Editing a nanobody against an ABM domain-containing protein

Target, an ABM domain-containing protein from Alphaproteobacteria: MSYAVWAEVPIKSEHFEAACEAVADIVVETRGEAGCHRFEPYRAADGSPTVLIHERWNDRAAFDFHHAQDYTRAVYRKYEDWLSGPVRIRELSDLSER

Starting nanobody, numbered sequentially: QWQLVESGGGLVQAGGSLRLSCTASGRTISAYSMGWYRQTAGNEREWVAYITIGGKTFYADSVKGRFTISRDNAKNTVYLQMNSLKPEDTAVYYCAADSGPYLVTSGSSFIASWGQGTPVTVSS

Predicted structure:
């Protein structure tokens, strides 16, 4: 069973463009991980300074592997200074058959 | 296996102050980001404050300027100083250890441990 999450990352307005660039810079490497099925970052269409990410992985271990990578950890180090509030990660269950 | 124990709750008048403590046993808090949450009956737990491994702090908008989170790794303890308390701060307060770099408001799989809770009542 794959492991799916929706992540919401609230960013201070003055750092929002840099936060979007930081996550965009790791998309290719992230999607190249053997355990990654989906890594799709978004910004909200209404302009809210929130980075939104839909992710799908082989399992929780693949998700954890992604978070252990140097390129991912570098993004989180920047985000510590840029966050305006808590990161919200919601684990998802599929509603439909594949 | 480790445990988190909250203390310092009680009854206080509006405008007053309380200091909550959260002491860990079994493991050291130095390896964890730590948070305070609160819950009223019939509602989800609400994030209040967060302190990273490196000591950077974050607060919910409802408590900014009034609450201060701190950590004392030598005493294996996290504190929440609550000043200028309001009746709407009435809740059961929980300490939590974050299993990764995430500050998570839901999903128990990211919280390595929760405390038992300490009740705070703020009277008008």
């Amino acid at each position: 069973m794959s492991y799916a999450v929706w992540a919401e990352v609230p960013i201070k307005s003055e750092h929002f463009e840099a936060a979007c660039e930081a996550v965009a810079d790791i998309v290719v490497e992230t999607r190249g991980e053997a355990g990654c099925h989906r890594f799709e970052p978004y910004r909200a269409a209404d302009g809210s300074p929130t980075v939104l990410i839909h992710e799908r992985w082989n399992d929780r271990a693949a998700f954890d592997f992604h978070h252990a990578q140097d390129y991912t950890r570098a993004v989180y180090r920047k985000y510590e200074d840029w966050l305006s509030g808590p990161v919200r990660i919601r684990e998802l269950s599929d509603l439909s058959e594949r | 296996q480790w445990q988190l124990v909250e203390s310092g709750g009680g009854l206080v008048q509006a405008g007053g102050s309380l200091r909550l403590s959260c002491t860990a046993s079994g493991r050291t808090i130095s390896a964890y980001s730590m948070g305070w949450y609160r819950q009223t009956a019939g509602n989800e737990r609400e994030w209040v404050a967060y302190i990273t491994i490196g000591g950077k702090t974050f607060y919910a908008d409802s408590v900014k300027g009034r609450f201060t989170i701190s950590r004392d790794n030598a005493k294996n303890t996290v504190y929440l100083q609550m000043n200028s308390l309001k009746p709407e701060d009435t809740a059961v307060y929980y300490c939590a250890a974050d299993s990764g770099p995430y500050l998570v408001t839901s999903g128990s799989s990211f919280i390595a441990s929760w405390g038992q809770g300490t009740p705070v009542t703020v009277s008008s």

All structures and binding changes here are computed predictions, not measurements.

Step 1. What does F to V at position 110 do in the binder's CDR3 loop, when the starting design has no reliable placement on the target? Result: Predicted binding is about the same, and the start remains the reference, the design that receives the next edits. The variant cannot be placed reliably either.

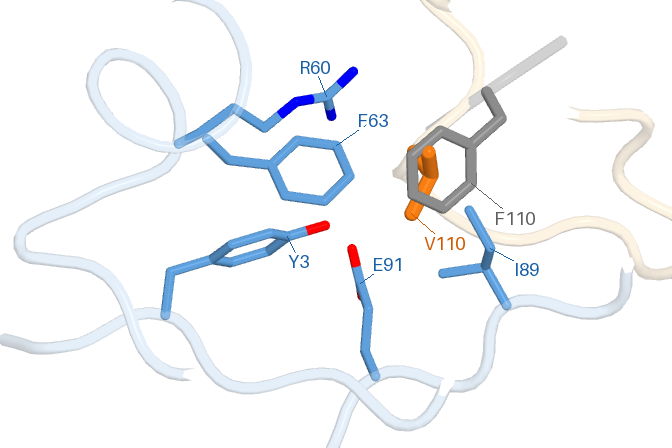
F to V at position 110 near target R60, F63 and I89, with the old side chain gray, the new one orange and target residues blue. In every panel, a dashed line is a polar contact in that particular model; a bond that most other predictions lack is treated as absent in the text.

Step 2. With no established contacts yet, what comes of S to N at position 33 in CDR1, I to R at position 53 in CDR2 and S to V at position 106 in CDR3? Result: This is a better predicted binder and becomes the reference. V106 rests on target P86 and forms backbone hydrogen bonds with target V87 and I89, while N33 and R53 make no consistent contact. Strand-like pairing may anchor CDR3, though no edit is tested alone.

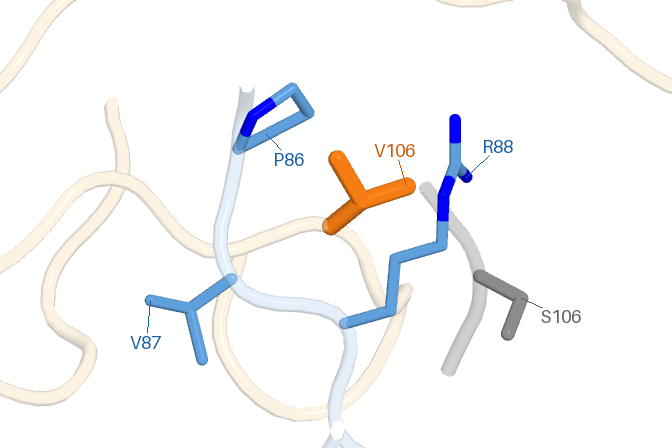
S to V at position 106 near target P86, V87 and R88, with the old binder overlaid on the new pose.

Step 3. Binder K56 lies against target E80 and forms a salt bridge with D81, while binder G107 grazes target I89. How do K to N at position 56 and G to D at position 107 fare? Result: The pair gives a better predicted binder and is kept. N56 hydrogen-bonds to the target backbone at E80 and L83, and D107 does so at I89. The pose shifts: binder R53 gains a salt bridge to target E80 and binder F58 meets target S84, although some packing on target Y76 is lost. The added polar contacts may outweigh the losses.

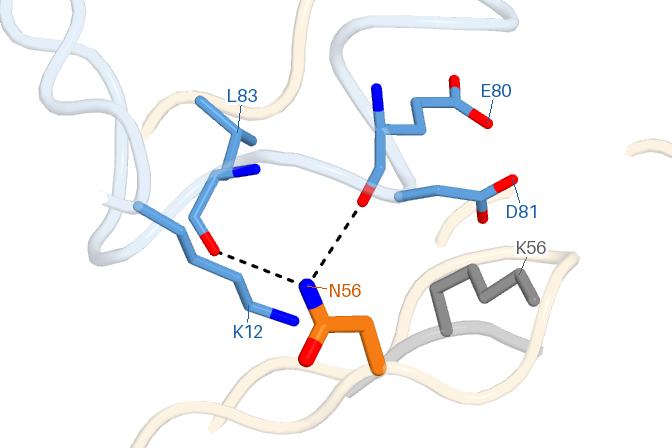
K to N at position 56 beside target E80, D81 and L83.

Step 4. Binder R53 pairs with target E80 but sits near the positive R73 and R77; binder L103 contacts target Y76, Y79, E80, L83 and V87. What follows from R to E at position 53 and L to M at position 103? Result: A poorer predicted binder emerges, so the reference stands. E53 only brushes target E80, and M103 retains just target Y76 and V87. The lost salt bridge and reduced hydrophobic packing are both plausible causes.

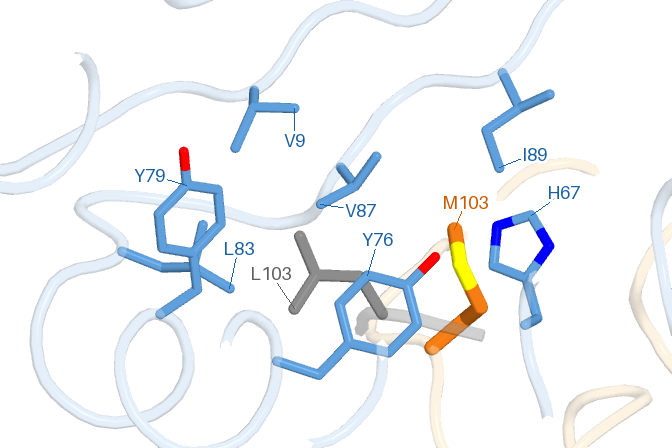
L to M at position 103 among target Y76, Y79, L83 and V87.

Step 5. Binder P101 touches target H67, and its backbone hydrogen-bonds to target Y76. What about P to N at position 101? Result: The variant is a comparable predicted binder and is not adopted. N101 hydrogen-bonds to target R73 instead, perhaps an even trade.

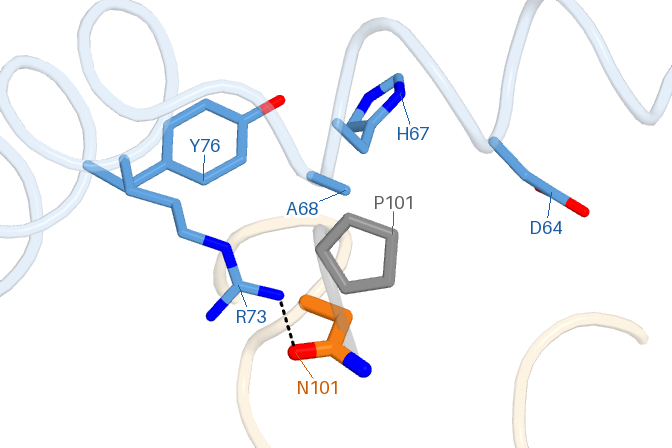
P to N at position 101 near target H67, R73 and Y76.

Step 6. Binder R53 pairs with target E80, and binder N56 holds the target backbone at E80 and L83. What happens with R to V at position 53 and N to S at position 56? Result: The design is a poorer predicted binder and is set aside. It has no dependable pose, possibly because valine cannot form the salt bridge and serine has less reach than asparagine.

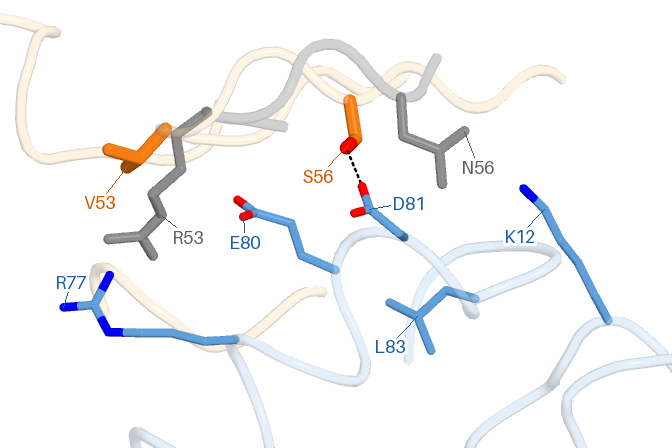
R to V at position 53 and N to S at position 56 near target R77, E80 and L83.

Step 7. Binder N56 bonds to the target backbone, and binder L103 fits against the patch around target Y76, Y79 and V87. How do N to F at position 56 and L to K at position 103 compare? Result: They make a far poorer predicted binder and are dropped. No reliable pose remains. Phenylalanine lacks asparagine's hydrogen-bonding amide, and lysine's charge probably suits the hydrophobic patch badly.

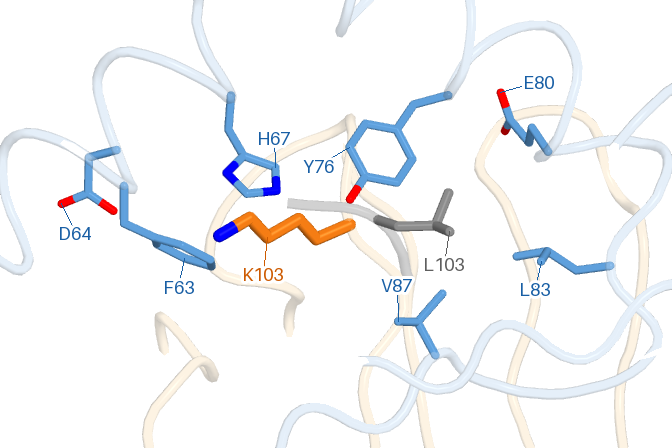
L to K at position 103 near target Y76, L83 and V87.

Step 8. Binder V104 touches target L83 and pairs backbones with target V87. What does V to Y at position 104 bring? Result: The edit yields a better predicted binder, the new reference. Y104 keeps those contacts, lies against target Y76 and E80, and hydrogen-bonds to E80 and the Y76 backbone. Binder T52 and G54 now bond to target E80 as the R53 salt bridge disappears, and binder N56 bonds to target D81. The larger ring and its hydroxyl likely suit this partly polar surface.

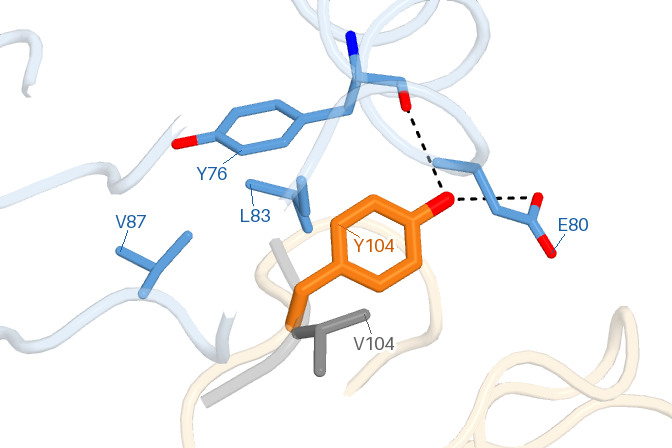
V to Y at position 104 with target Y76, E80, L83 and V87.

Step 9. Binder F58 covers the target loop from L83 to P86, binder S109 skims target R60 and E91, and binder I111 has no stable contact. What is the effect of F to I at position 58, S to E at position 109 and I to V at position 111? Result: This is a far poorer predicted binder, and the reference holds. I58 reaches only target S84 and G85, E109 forms a salt bridge with target R60, and V111 stays uninvolved. The CDR2 hydrogen bonds gained in step 8 vanish, which may matter more than the new salt bridge or the return of R53's.

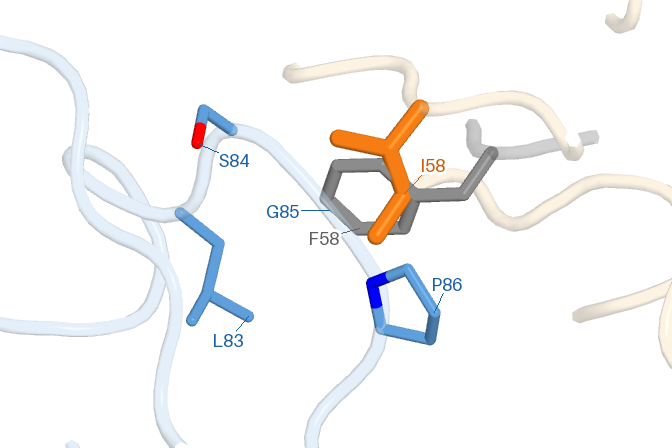
F to I at position 58 beside target L83, S84, G85 and P86.

Step 10. Binder S99 grazes target R60, and binder V106 sits on target P86 and R88. Where do S to D at position 99 and V to I at position 106 lead? Result: They give a poorer predicted binder and are not kept. D99 finds no lasting partner, while I106 preserves the packing and pairs backbones with target V87. The same CDR2 hydrogen bonds again give way to the R53 salt bridge, so the cost may be indirect.

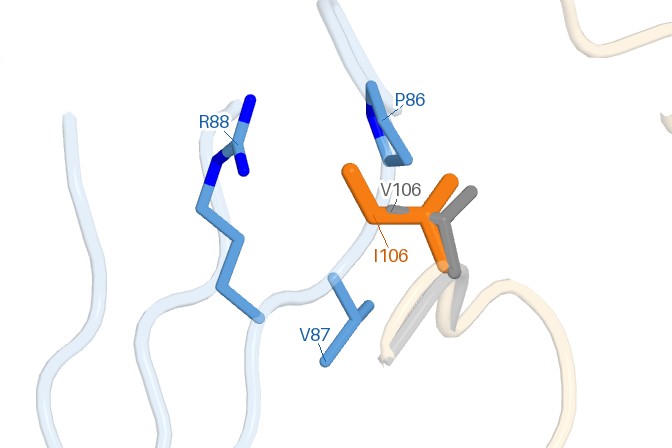
V to I at position 106 beside target P86, V87 and R88.

Step 11. Binder L103 now contacts target F63 and H67; binder T105 touches target V87 and I89, bonding to the V87 backbone; binder F110 lies on target R60, F63 and I89. What about L to I at position 103, T to V at position 105 and F to Y at position 110? Result: The reference stays, as this is a poorer predicted binder. I103 merely brushes target Y76, and V105 keeps its packing but lacks the hydrogen-bonding hydroxyl. These losses seem to outweigh Y110's new bonds to target Y3 and E91.

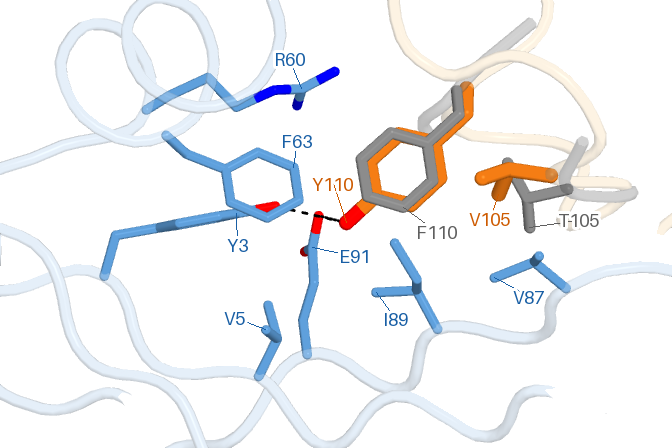
F to Y at position 110 and T to V at position 105 near target Y3, V87, I89 and E91.

Step 12. Binder N56 bonds to target E80 and D81, binder Y104 spans target Y76, E80 and L83, and binder V106 meets target P86 and R88. What comes of N to K at position 56, Y to E at position 104 and V to W at position 106? Result: The variant is a far poorer predicted binder and is discarded. It cannot be placed with confidence; repulsion between binder E104 and target E80, or crowding by tryptophan, could contribute.

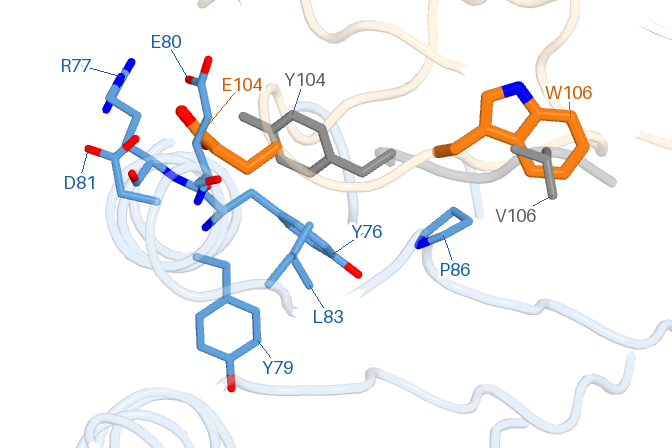
Y to E at position 104 and V to W at position 106, overlaid on the earlier pose near target Y76, E80 and P86.

Step 13. Binder F58 still covers target L83 to P86, while binder P101 now lacks a stable contact. How do F to I at position 58 and P to K at position 101 fare? Result: Together they make a better predicted binder, which becomes the reference. I58 contacts target L83, S84 and G85, and K101 lightly touches target D64, H67 and Y76. The pose shifts, exchanging the CDR2 bonds of step 8 for links from binder N33 and R53 to target E80 and from binder N56 to target K12. Removing proline may let CDR3 resettle. I58 also appears in step 9, so its own value is unclear.

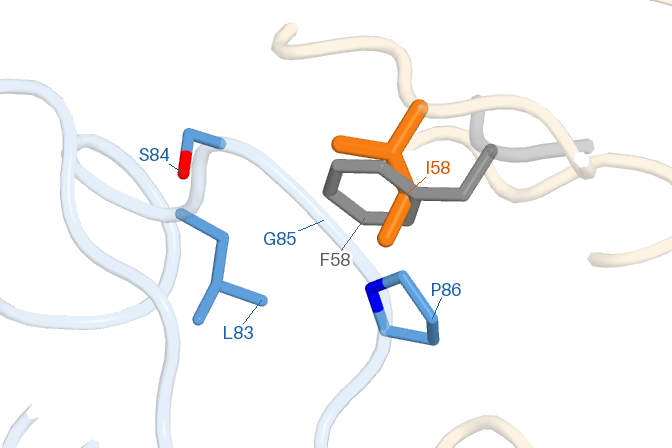
F to I at position 58 against target L83, S84, G85 and P86.

Step 14. Binder K101 skims target D64, H67 and Y76, and binder S108 has no regular partner. What do K to N at position 101 and S to P at position 108 do? Result: This poorer predicted binder is not carried forward. N101 hydrogen-bonds to target R73, and P108 remains without a partner. The contacts do not explain the decline.

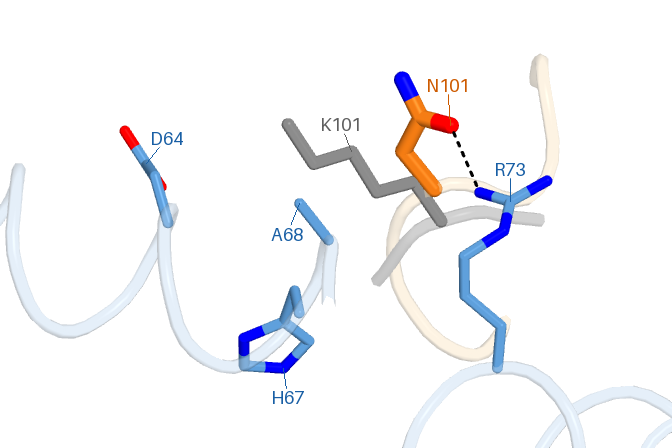
K to N at position 101 near target D64, H67 and R73.

Step 15. Binder G54 just reaches target D81. What happens with G to L at position 54? Result: The design becomes a far poorer predicted binder, so glycine stays. L54 only grazes target E80 and D81. Binder N33 loses its bond to target E80 and binder N56 its bond to target L83, although CDR3 gains bonds to target R60 and R73. CDR2 probably needs glycine's small size or backbone freedom here.

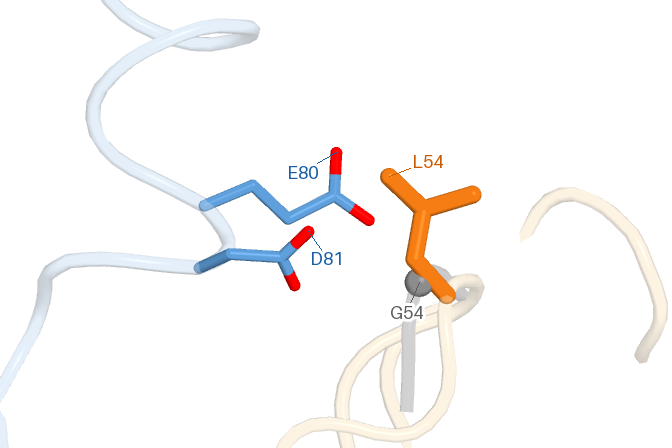
G to L at position 54 beside target E80 and D81.

Step 16. Neither binder S108 nor S109 consistently touches the target. What follows from S to P at position 108 and S to E at position 109? Result: The pair makes a poorer predicted binder, leaving the reference unchanged. Neither new residue engages the target, so contacts offer no explanation. Proline, shared with step 14, might constrain the loop unfavorably.

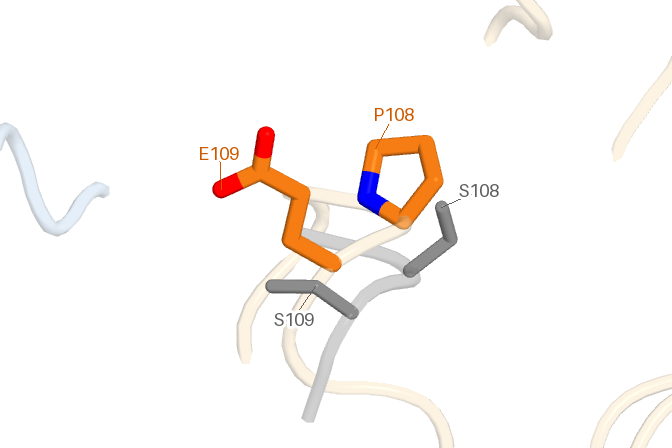
S to P at position 108 and S to E at position 109, with no target residue near enough to draw.

The best design comes from step 13 and is a far better predicted binder than the start, with a moderately confident interface. It carries N33, R53, N56, I58, K101, Y104, V106 and D107.

Final sequence: QWQLVESGGGLVQAGGSLRLSCTASGRTISAYNMGWYRQTAGNEREWVAYITRGGNTIYADSVKGRFTISRDNAKNTVYLQMNSLKPEDTAVYYCAADSGKYLYTVDSSFIASWGQGTPVTVSS

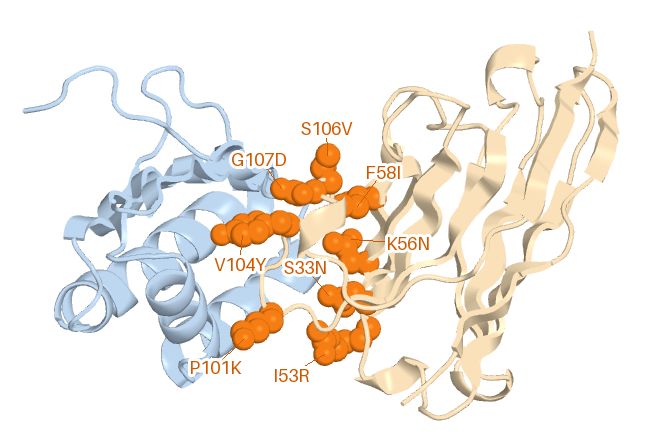
The final complex, with the target pale blue, the binder pale orange and side chains that differ from the start as orange spheres.

What does this target want from a binder? Around target E80, the predictions favor polar partners: binder N33 for a hydrogen bond, R53 for a salt bridge, and N56 to reach target K12 and the backbone at E80 and L83, with glycine retained at binder position 54.

Elsewhere they favor hydrophobic and aromatic side chains. Binder L103 fits target Y76, Y79 and V87; binder Y102 lies on target F63 and H67 and bonds to D64; binder I58, V106 and framework W47 cover the target loop from L83 to P86. Tyrosine at binder position 104 improves predicted binding on its own, though it is not among the main contacts of the final pose.

The clearest thing to avoid is leucine at binder position 54. Combined edits also argue, less directly, against giving up R53, N56 or L103, placing charge at 103 or 104, enlarging V106, and introducing proline at 108 or glutamate at 109.